# Side-chain replacements in a nanobody against a Microctonus methyltransferase

A surface that mixes acidic side chains, polar groups and exposed hydrocarbon poses a problem of chemical matching: a binder must cover the nonpolar parts while replacing the hydrogen bonds that the polar parts made with water. The site examined here was such a surface, formed by helices, loops and a strand of methylated-DNA--protein-cysteine methyltransferase from Microctonus. The binder was a nanobody (VHH). All structures were computed, and effects on binding were inferred from those models without measurement.

Target sequence, possibly a single domain: MVIKVFTMNLNEYNNAVNLSKFKIIYGIHSSPFGNCLIGVTDDQIAICHLWFFDNLSDVCLKIMEDEWPGIELIEDKSVTNEIIKSIFSDVDDNVSIFLKGTDFQINVWEALMNIPKGNTVTYSDVAGMIENPKAIRAVATAIASNRIGYLVPCHRVFPKNNSNTKFRWGVQRKFAMLNYEKATKVIN

Starting nanobody: QVQLQESGGGLVQAGDSLRLSCAASGRTASKYDMGWFRQAPGKEREFVAGIQRSVDLTHYADFVKGRFTISRDNVKNTVYLQMNSLKPEDTAVYYCAAFGPGALLSNPEKAAYWGQGTQVTVSS

Predicted starting complex, target first:
């Protein structure tokens, strides 16, 4: 899978919102990890939101509204179904993602994407990858704020003593994603 | 500030091996993550392999399928691409790129510096 990355820092994002240039198309679909809520930008068809849940789609939708305040959300499952197929099928799958955040958050999320499938690192490793080794707690906070599960691979990051690992979409789902990646890894 | 020089390209037969080298120079050259890209005529530049400075991790494009290996000699500030089982579709100009900390290695727009390229031609 080739992933093209679009980014906006918060100033660029706020300007785009103020000019009414930004809408999100969303849909709810099945995934290997349960139900998912996927949102894509209307201009680039870039994935900006990918959340996993078992029940209570209304709660998941409310969370999406809170993550994207003031943005028009348009349901269109036919658009999002094609993107879901690109993410989770064996077909040729170029996808785009859209990262909104502080420059620090974007740097952390991009660093996560340099962690290959089948590999894990520690939070201190990620802090080292961005050459800010003292910022381990800030790195952890940035990782926990990821809106795009699976594709921005926060599930590949563990504490050194991983007995108390955390994951926004549940610890069981974290391990399911790792196992899925091992089962679908292309042998190089 | 950082200068990258590729070498080791050439004309080979299908099934042969080549080893590309990328020598990095400049006062901060050792601080960069490194990657290899390739560009065939009429095509866009595409990611081949990347190696990170701060962790011992390598990343490969899917088409590599275990045929290529990226490695680094930190004493010489040199990155290598060992290319085995070469195919005619591997024919391209191969470029070395340097990336700032945490930059996405698979995205050519994130590269801070590029080498001049070395031609690899694989005849059938």
């Amino acid at each position: 899978m080739v992933i093209k990355v679009f980014t906006m820092n918060l100033n660029e994002y706020n300007n785009a919102v103020n000019l009414s240039k930004f809408k999100i198309i969303y849909g709810i679909h099945s995934s290997p990890f349960g139900n998912c809520l996927i949102g894509v930008t209307d201009d680039q068809i870039a994935i900006c939101h990918l959340w996993f849940f078992d029940n209570l789609s209304d709660v998941c939708l409310k969370i999406m509204e809170d993550e994207w305040p003031g943005i028009e959300l348009i349901e269109d499952k036919s658009v999002t179904n094609e993107i879901i197929k690109s993410i989770f099928s064996d077909v040729d799958d170029n996808v785009s993602i859209f990262l909104k955040g502080t420059d620090f958050q974007i740097n952390v999320w991009e660093a996560l994407m340099n962690i290959p499938k089948g590999n894990t690192v520690t939070y201190s490793d990620v802090a080292g990858m961005i050459e800010n080794p003292k910022a381990i707690r800030a790195v952890a906070t940035a990782i926990a704020s990821n809106r795009i599960g699976y594709l921005v691979p926060c599930h590949r990051v563990f504490p050194k003593n991983n007995s108390n690992t955390k994951f926004r979409w549940g610890v069981q789902r974290k391990f399911a994603m790792l196992n899925y990646e091992k089962a679908t890894k292309v042998i190089n | 500030q950082v200068q990258l020089q590729e070498s080791g390209g050439g004309l080979v037969q299908a099934g042969d091996s080549l080893r590309l080298s990328c020598a990095a120079s400049g006062r901060t050259a050792s601080k960069y993550d490194m990657g290899w890209f390739r560009q065939a005529p009429g095509k866009e530049r595409e990611f081949v392999a990347g190696i990170q400075r701060s962790v011992d991790l390598t990343h490969y494009a899917d088409f590599v399928k275990g045929r290529f290996t990226i490695s680094r000699d930190n004493v010489k500030n040199t990155v290598y691409l060992q290319m085995n089982s070469l195919k005619p579709e591997d024919t391209a100009v191969y470029y070395c790129a340097a990336f700032g900390p945490g930059a996405l290695l698979s995205n050519p727009e994130k590269a801070a510096y590029w080498g001049q390229g070395t031609q690899v031609t694989v005849s059938s």

Numbering is sequential along each chain and follows no antibody scheme. In the starting model, the nanobody's CDR2 loop lay against target Asn114, Pro116, Met129 and Glu131, while CDR3 ran along the helix bearing target Glu110 and Asn114. Each variant was built on, and compared with, the best design so far. Replaced positions always belong to the nanobody.

## 1. Leucine in place of Lys31

Leucine in place of Lys31, in CDR1, was predicted to diminish binding severely. The lysine had only grazed target Glu131, yet the variant yielded no reliable complex. Positive charge near that glutamate may have helped, but so slight a contact did not explain so large a loss.

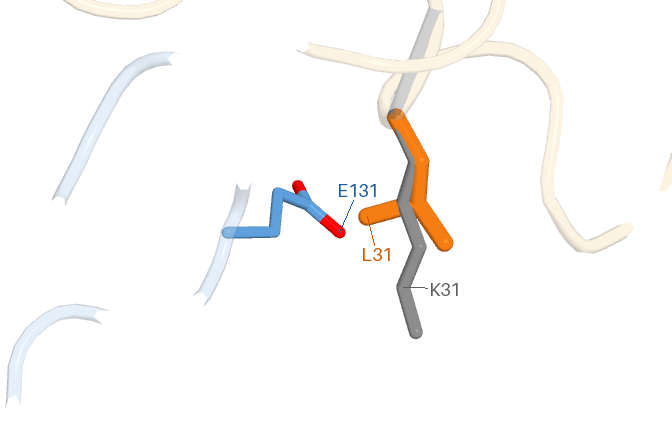
Leucine in place of Lys31 near target Glu131, overlaid on the earlier design's pose, with the old side chain gray, the new one orange and target residues blue. Each close-up shows one of several predicted models, with close polar atoms joined by dashes; the text goes by what most predictions agree on, which may be fewer bonds.

## 2. Glutamate in place of Arg53

With glutamate in place of Arg53, in CDR2, predicted affinity fell sharply. The arginine had rested against target Glu131 and formed a salt bridge with it; the variant could not be placed with confidence. Reversing the charge probably set two carboxylates against each other.

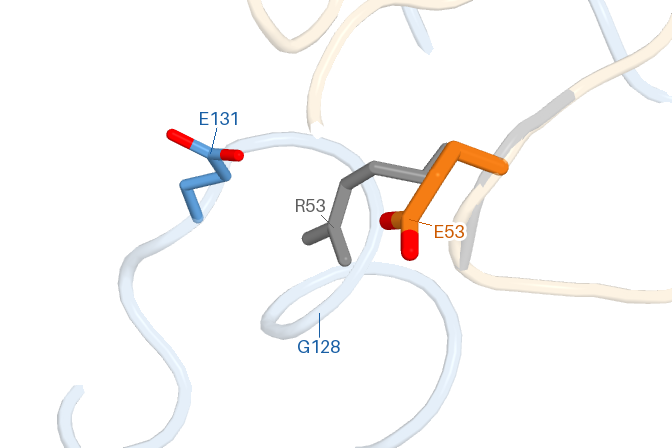
Glutamate in place of Arg53, with target Gly128 and Glu131.

## 3. Arginine in place of Leu57, valine in place of Thr58

Arginine in place of Leu57 and valine in place of Thr58, both in CDR2, greatly reduced predicted binding. Leu57 had lain against target Pro116 and Asn119, whereas Thr58 only brushed Pro116. No dependable binding arrangement emerged. A long, charged side chain may have suited the leucine's site poorly, but the two replacements were not separated.

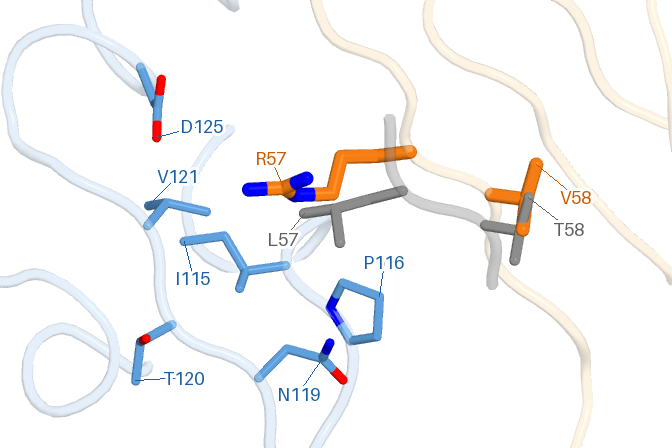
Arginine in place of Leu57 and valine in place of Thr58, with target residues including Pro116, Asn119 and Asp125.

## 4. Serine in place of Arg53

Serine in place of Arg53 reduced predicted binding. The short side chain kept no consistent contact with the target, giving up both the salt bridge and the close fit against target Glu131. The penalty was milder than with glutamate, consistent with a neutral residue avoiding repulsion. The starting nanobody remained the best design so far.

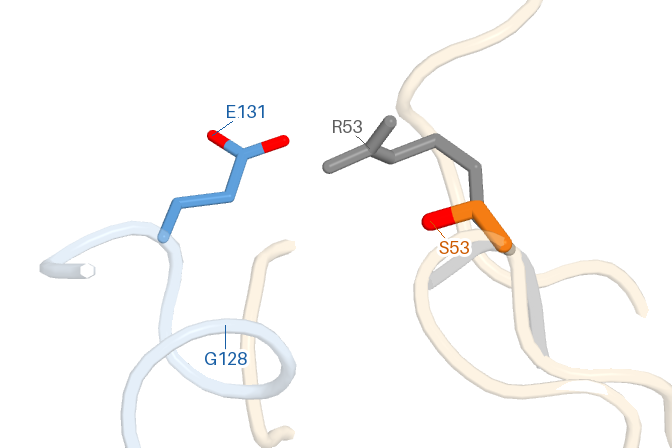
Serine in place of Arg53, with target Gly128 and Glu131.

## 5. Arginine in place of Lys110

Predicted binding was essentially unchanged by arginine in place of Lys110, in CDR3. Both residues formed a salt bridge with target Glu110, and arginine also leaned against that side chain. Either cation apparently served, and the variant was not adopted.

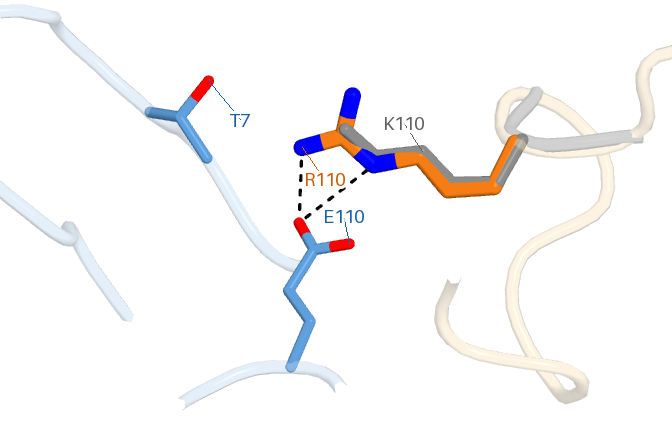
Arginine in place of Lys110, with target Thr7 and Glu110.

## 6. Lysine in place of Ala103

Lysine in place of Ala103, in CDR3, was predicted to boost binding, and this variant became the best design so far. The backbone at position 103 kept its hydrogen bond to target Asn114, and the lysine made no new direct contact. Nearby, however, nanobody Leu104 gained a backbone hydrogen bond to target Glu110, and nanobody Lys110 settled against the same glutamate. The added positive charge may have drawn the loop toward this acidic part of the helix.

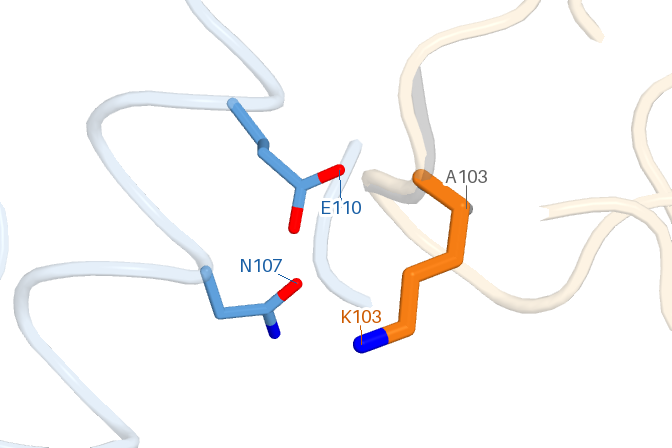
Lysine in place of Ala103, with target Asn107 and Glu110.

## 7. Phenylalanine in place of Gln52, arginine in place of Lys110

Predicted affinity rose with phenylalanine in place of Gln52, in CDR2, together with arginine in place of Lys110. Both were carried forward.

In the preceding design, Gln52 had made only glancing contact with target Asn114 and Met129. The aromatic ring lay against both, plausibly offering the methionine a better nonpolar partner, while Arg110 preserved the salt bridge to target Glu110. Nanobody Ser54 gained a hydrogen bond to target Glu131 and Val55 reached target Gly128. Against these gains, nanobody Leu57 left target Pro116 and Asn119, Asp62 lost a hydrogen bond to the backbone of target Met1, and Asp33 approached the like charge of Glu131. Arginine's earlier neutral result pointed toward phenylalanine as the cause, but the ring was never tested alone.

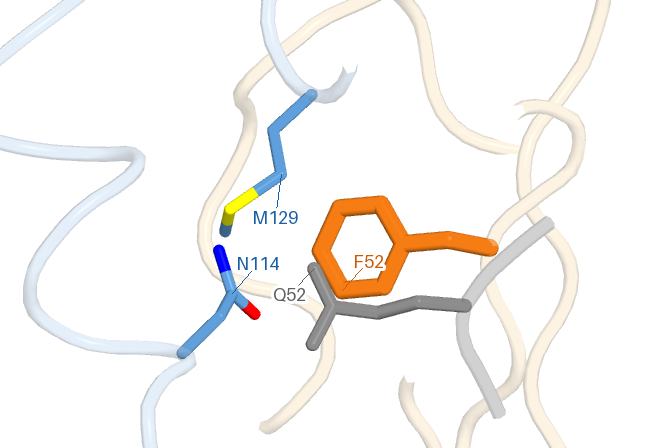
Phenylalanine in place of Gln52, with target Asn114 and Met129.

## 8. Histidine in place of Ser54, lysine in place of Leu104

Combining histidine in place of Ser54, in CDR2, with lysine in place of Leu104, in CDR3, caused a steep fall in predicted affinity. Histidine retained the hydrogen bond to target Glu131 and added close contact with it. Lysine kept the leucine's contacts with target Glu110 and Met113 but lost that with Asn114. A charge beside the methionine could have been costly, as could extra bulk at position 54; neither was isolated.

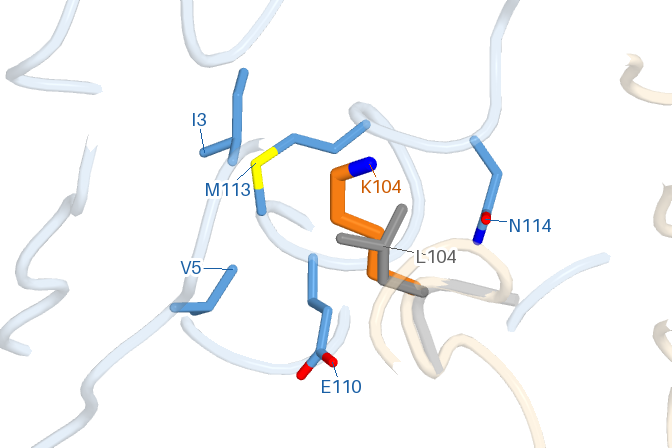
Lysine in place of Leu104, with target residues including Val5, Glu110, Met113 and Asn114.

## 9. Aspartate in place of Asn107

Aspartate in place of the nanobody's Asn107, in CDR3, left predicted binding about the same and was not kept. Each residue merely skimmed target Val5. Elsewhere, nanobody Arg110 moved against target Glu110, while Leu104 lost contact with target Asn114. Neither small polar side chain seemed to make much use of the nonpolar strand beside it.

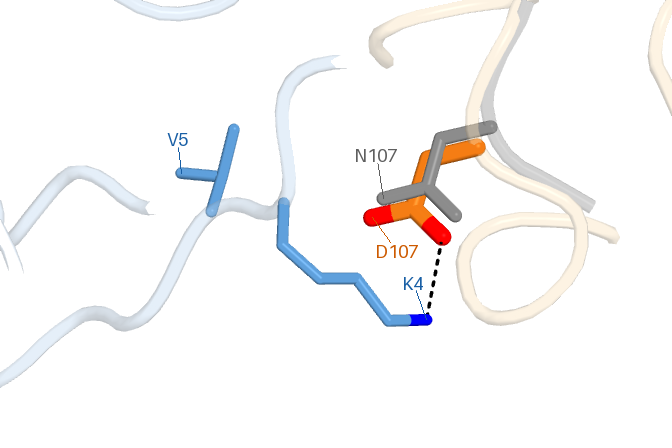
Aspartate in place of Asn107, with target Lys4 and Val5.

## 10. Leucine in place of Asn107

Leucine in place of the nanobody's Asn107 improved predicted binding, giving a new best design so far. Where asparagine had hardly reached target Val5, leucine nestled against both Ile3 and Val5. Nanobody Arg110 also gained a hydrogen bond to the backbone of Val5 and closer contact with target Glu110. Nanobody Asp62 approached the like-charged target Asp92, as it had in the aspartate variant. Since aspartate had brought no benefit, burial of the strand's hydrophobic side chains was the likely source of the gain.

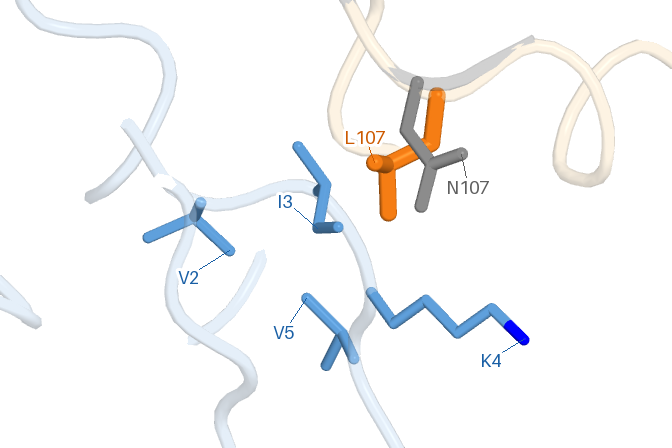
Leucine in place of Asn107, with target Val2, Ile3, Lys4 and Val5.

## 11. Tyrosine in place of Gly102, isoleucine in place of Leu105

Tyrosine in place of Gly102 and isoleucine in place of Leu105, both in CDR3, were together predicted to diminish binding. Position 102 kept its main-chain hydrogen bonds with target Ala111 and Met129, and position 105 its backbone bond to target Asn114. The tyrosine added contacts with target Asn107 and Ile130, but CDR2 shifted: nanobody Phe52 lost target Met129, and Ser54 exchanged its hydrogen bond to Glu131 for one to the Met129 backbone. The larger residue may have displaced the neighboring loop, although isoleucine could also have contributed.

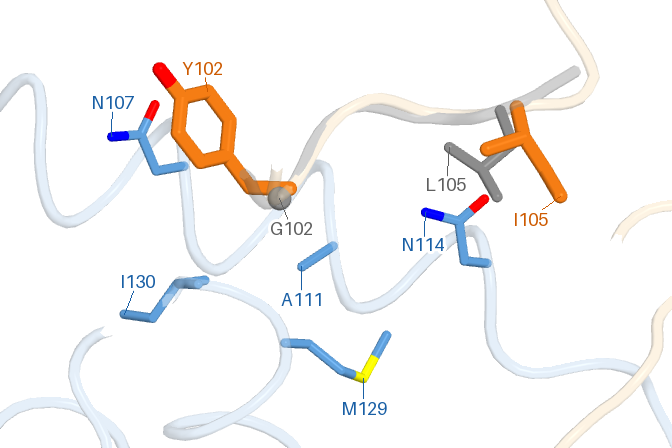
Tyrosine in place of Gly102 and isoleucine in place of Leu105, with target Asn107, Ala111, Asn114, Met129 and Ile130.

## 12. Asparagine in place of Leu57

Predicted binding was greatly reduced with asparagine in place of Leu57. By this stage the leucine lay against target Asn114 and Met129, whereas asparagine only brushed Pro116. Nanobody Ser54 also lost its hydrogen bond to target Glu131, and Val55 its contact with target Asp125. Together with the earlier arginine-containing variant, this suggested that a hydrophobic residue here helped to seat CDR2.

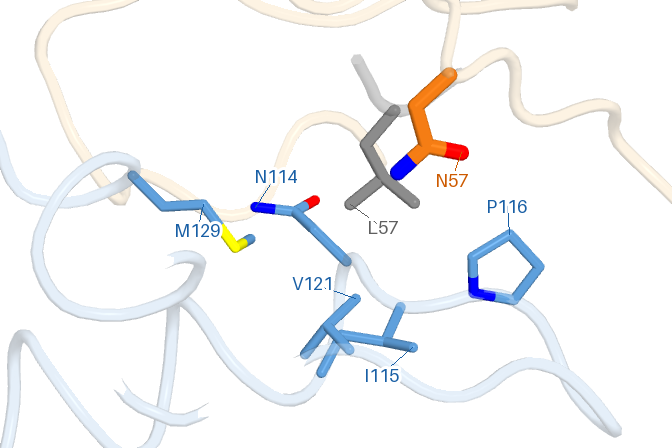
Asparagine in place of Leu57, with target residues including Asn114, Pro116 and Met129.

## 13. Tyrosine in place of Ser54

With tyrosine in place of Ser54, predicted affinity fell. The ring rested against target Glu131 but did not reproduce the serine's hydrogen bond, and new contacts from nanobody Asp62 and Lys65 to target Val186 and Asn188 did not compensate. The histidine-containing variant had kept that bond and still fared badly, so small size may have mattered too.

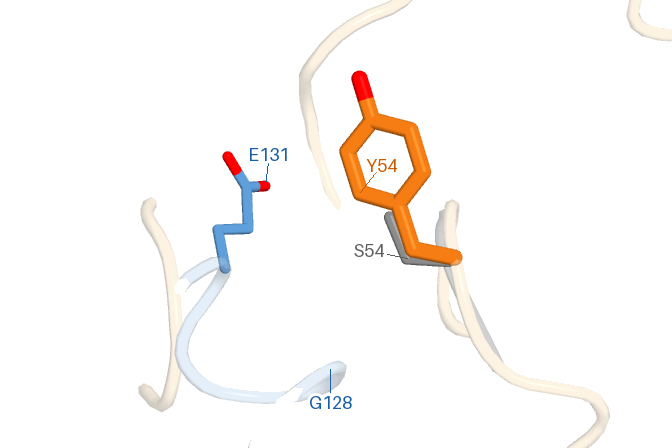
Tyrosine in place of Ser54, with target Gly128 and Glu131.

## 14. Threonine in place of Arg53

Threonine in place of Arg53 made no appreciable difference to predicted binding and was not adopted. The salt bridge to target Glu131 gave way to a marginal contact, so it was evidently dispensable in this model. Serine had been tested before nanobody Ser54 engaged Glu131, and either the changed background or threonine's extra methyl group could explain the contrast.

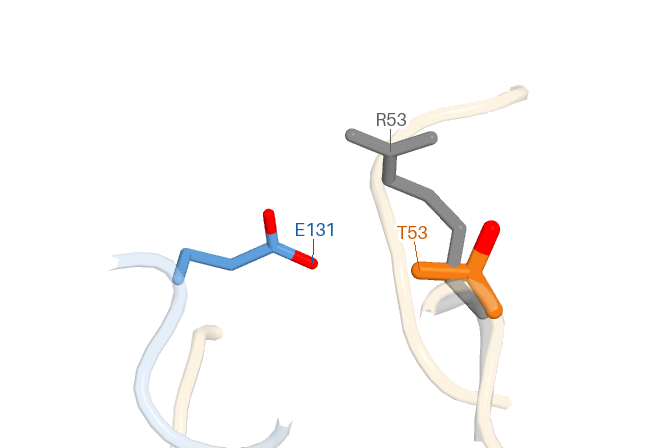
Threonine in place of Arg53, with target Glu131.

## 15. Threonine in place of Glu109

Threonine in place of Glu109, in CDR3, also left predicted affinity about level and was not retained. The glutamate had only skirted target Ile3 and Lys4, and threonine made no lasting contact. The position appeared to lie at the rim of the interface, contributing little.

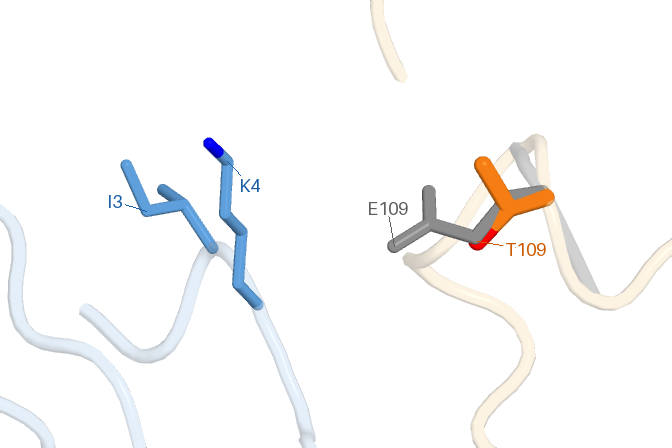
Threonine in place of Glu109, with target Ile3 and Lys4.

## 16. Isoleucine in place of Thr58, tyrosine in place of Lys103

Predicted binding was reduced by isoleucine in place of Thr58 combined with tyrosine in place of Lys103. Position 58 still only grazed target Pro116, and position 103 kept its backbone hydrogen bond to target Asn114. Nanobody Leu57 gained contact with target Ile115 and Pro116, while Ser54 lost its bond to Glu131. Removing a cation near target Glu110 and disturbing CDR2 were both possible causes.

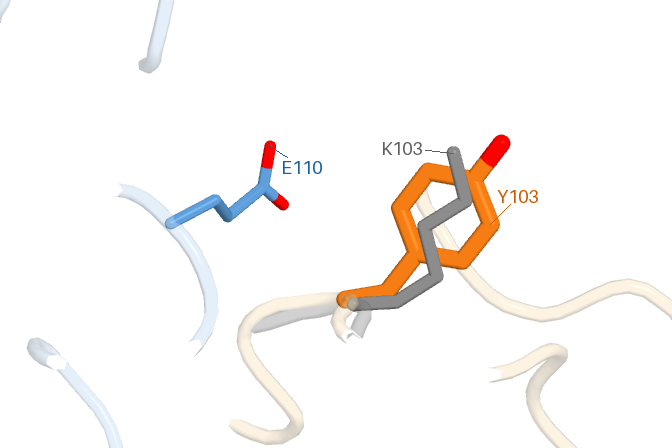
Tyrosine in place of Lys103, with target Glu110.

## 17. Glutamine in place of Arg110

Glutamine in place of Arg110 was predicted to diminish binding substantially. It formed a hydrogen bond to target Glu110 but lost the salt bridge, the close fit against that residue and the bond to the backbone of target Val5. Nanobody Leu104 lost its contacts with Glu110 as well. Because lysine and arginine had performed alike, positive charge appeared to be the important property.

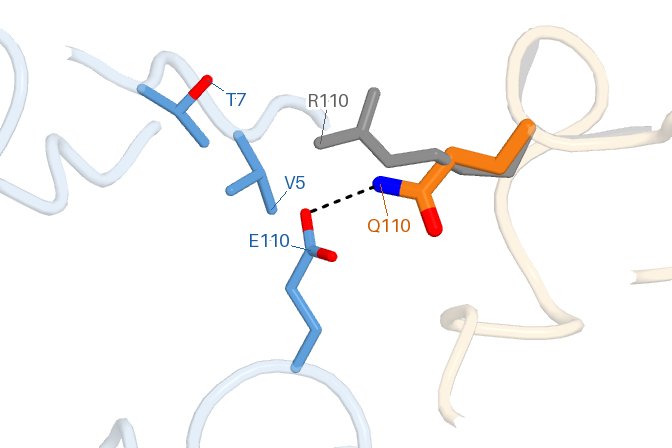
Glutamine in place of Arg110, with target Val5, Thr7 and Glu110.

## 18. Arginine in place of Lys103

With arginine in place of Lys103, predicted binding was effectively unchanged, and lysine was kept. Arginine preserved the backbone hydrogen bond to target Asn114 and added a salt bridge to target Glu110. That glutamate was already paired with nanobody Arg110, which may explain why another direct partner added little.

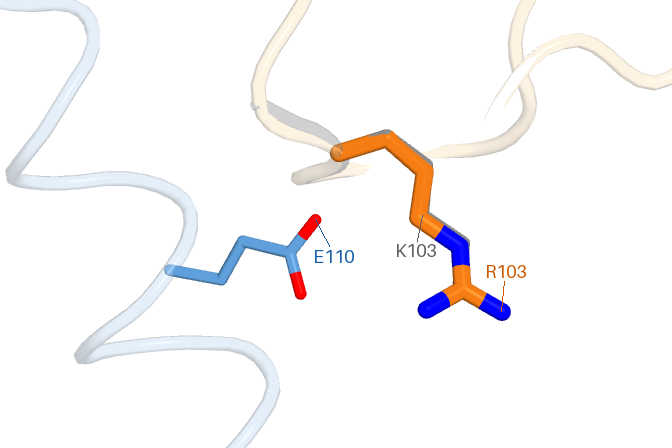
Arginine in place of Lys103, with target Glu110.

## The final design and what the predictions favor

The best design overall was variant 10, carrying Phe52, Lys103, Leu107 and Arg110. Its interface was modelled with confidence, and its predicted binding was greatly improved over the start.

Final nanobody: QVQLQESGGGLVQAGDSLRLSCAASGRTASKYDMGWFRQAPGKEREFVAGIFRSVDLTHYADFVKGRFTISRDNVKNTVYLQMNSLKPEDTAVYYCAAFGPGKLLSLPERAAYWGQGTQVTVSS

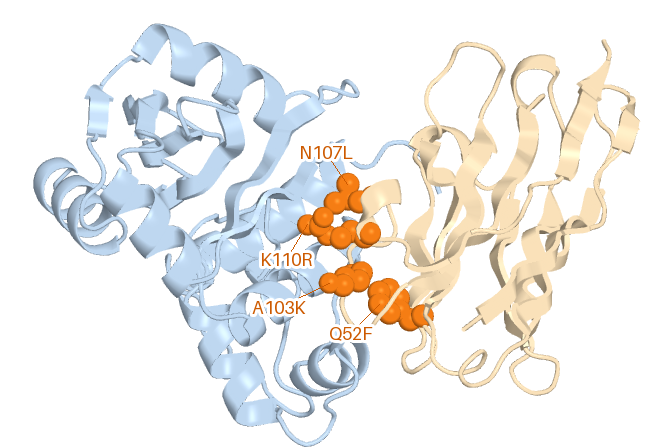
The final complex, with the target pale blue, the nanobody pale orange and side chains that differ from the start as orange spheres.

The predictions favored positive charge around target Glu110, with lysine or arginine at nanobody positions 110 and 103. They also favored hydrophobic cover for two patches: Leu107 against target Ile3 and Val5, and Leu57 against target Asn114 and Met129, joined by Phe52, whose separate contribution was not established. Between these patches, the backbone of nanobody residues 102 to 105 bonded to target Glu110, Ala111, Asn114 and Met129, and Leu104 covered target Met113. Near target Glu131, the models favored retaining Lys31 and the small hydrogen-bond donor Ser54, while position 53 accepted arginine or threonine.

The predictions argued against an acid at position 53, a polar residue at 57, a neutral one at 110, leucine at 31 and a large ring at 54. Bulk at 102 and charge at 104 were suspect, though tested only alongside other replacements. Added contacts alone did not ensure a gain in predicted affinity, particularly when existing ones were displaced.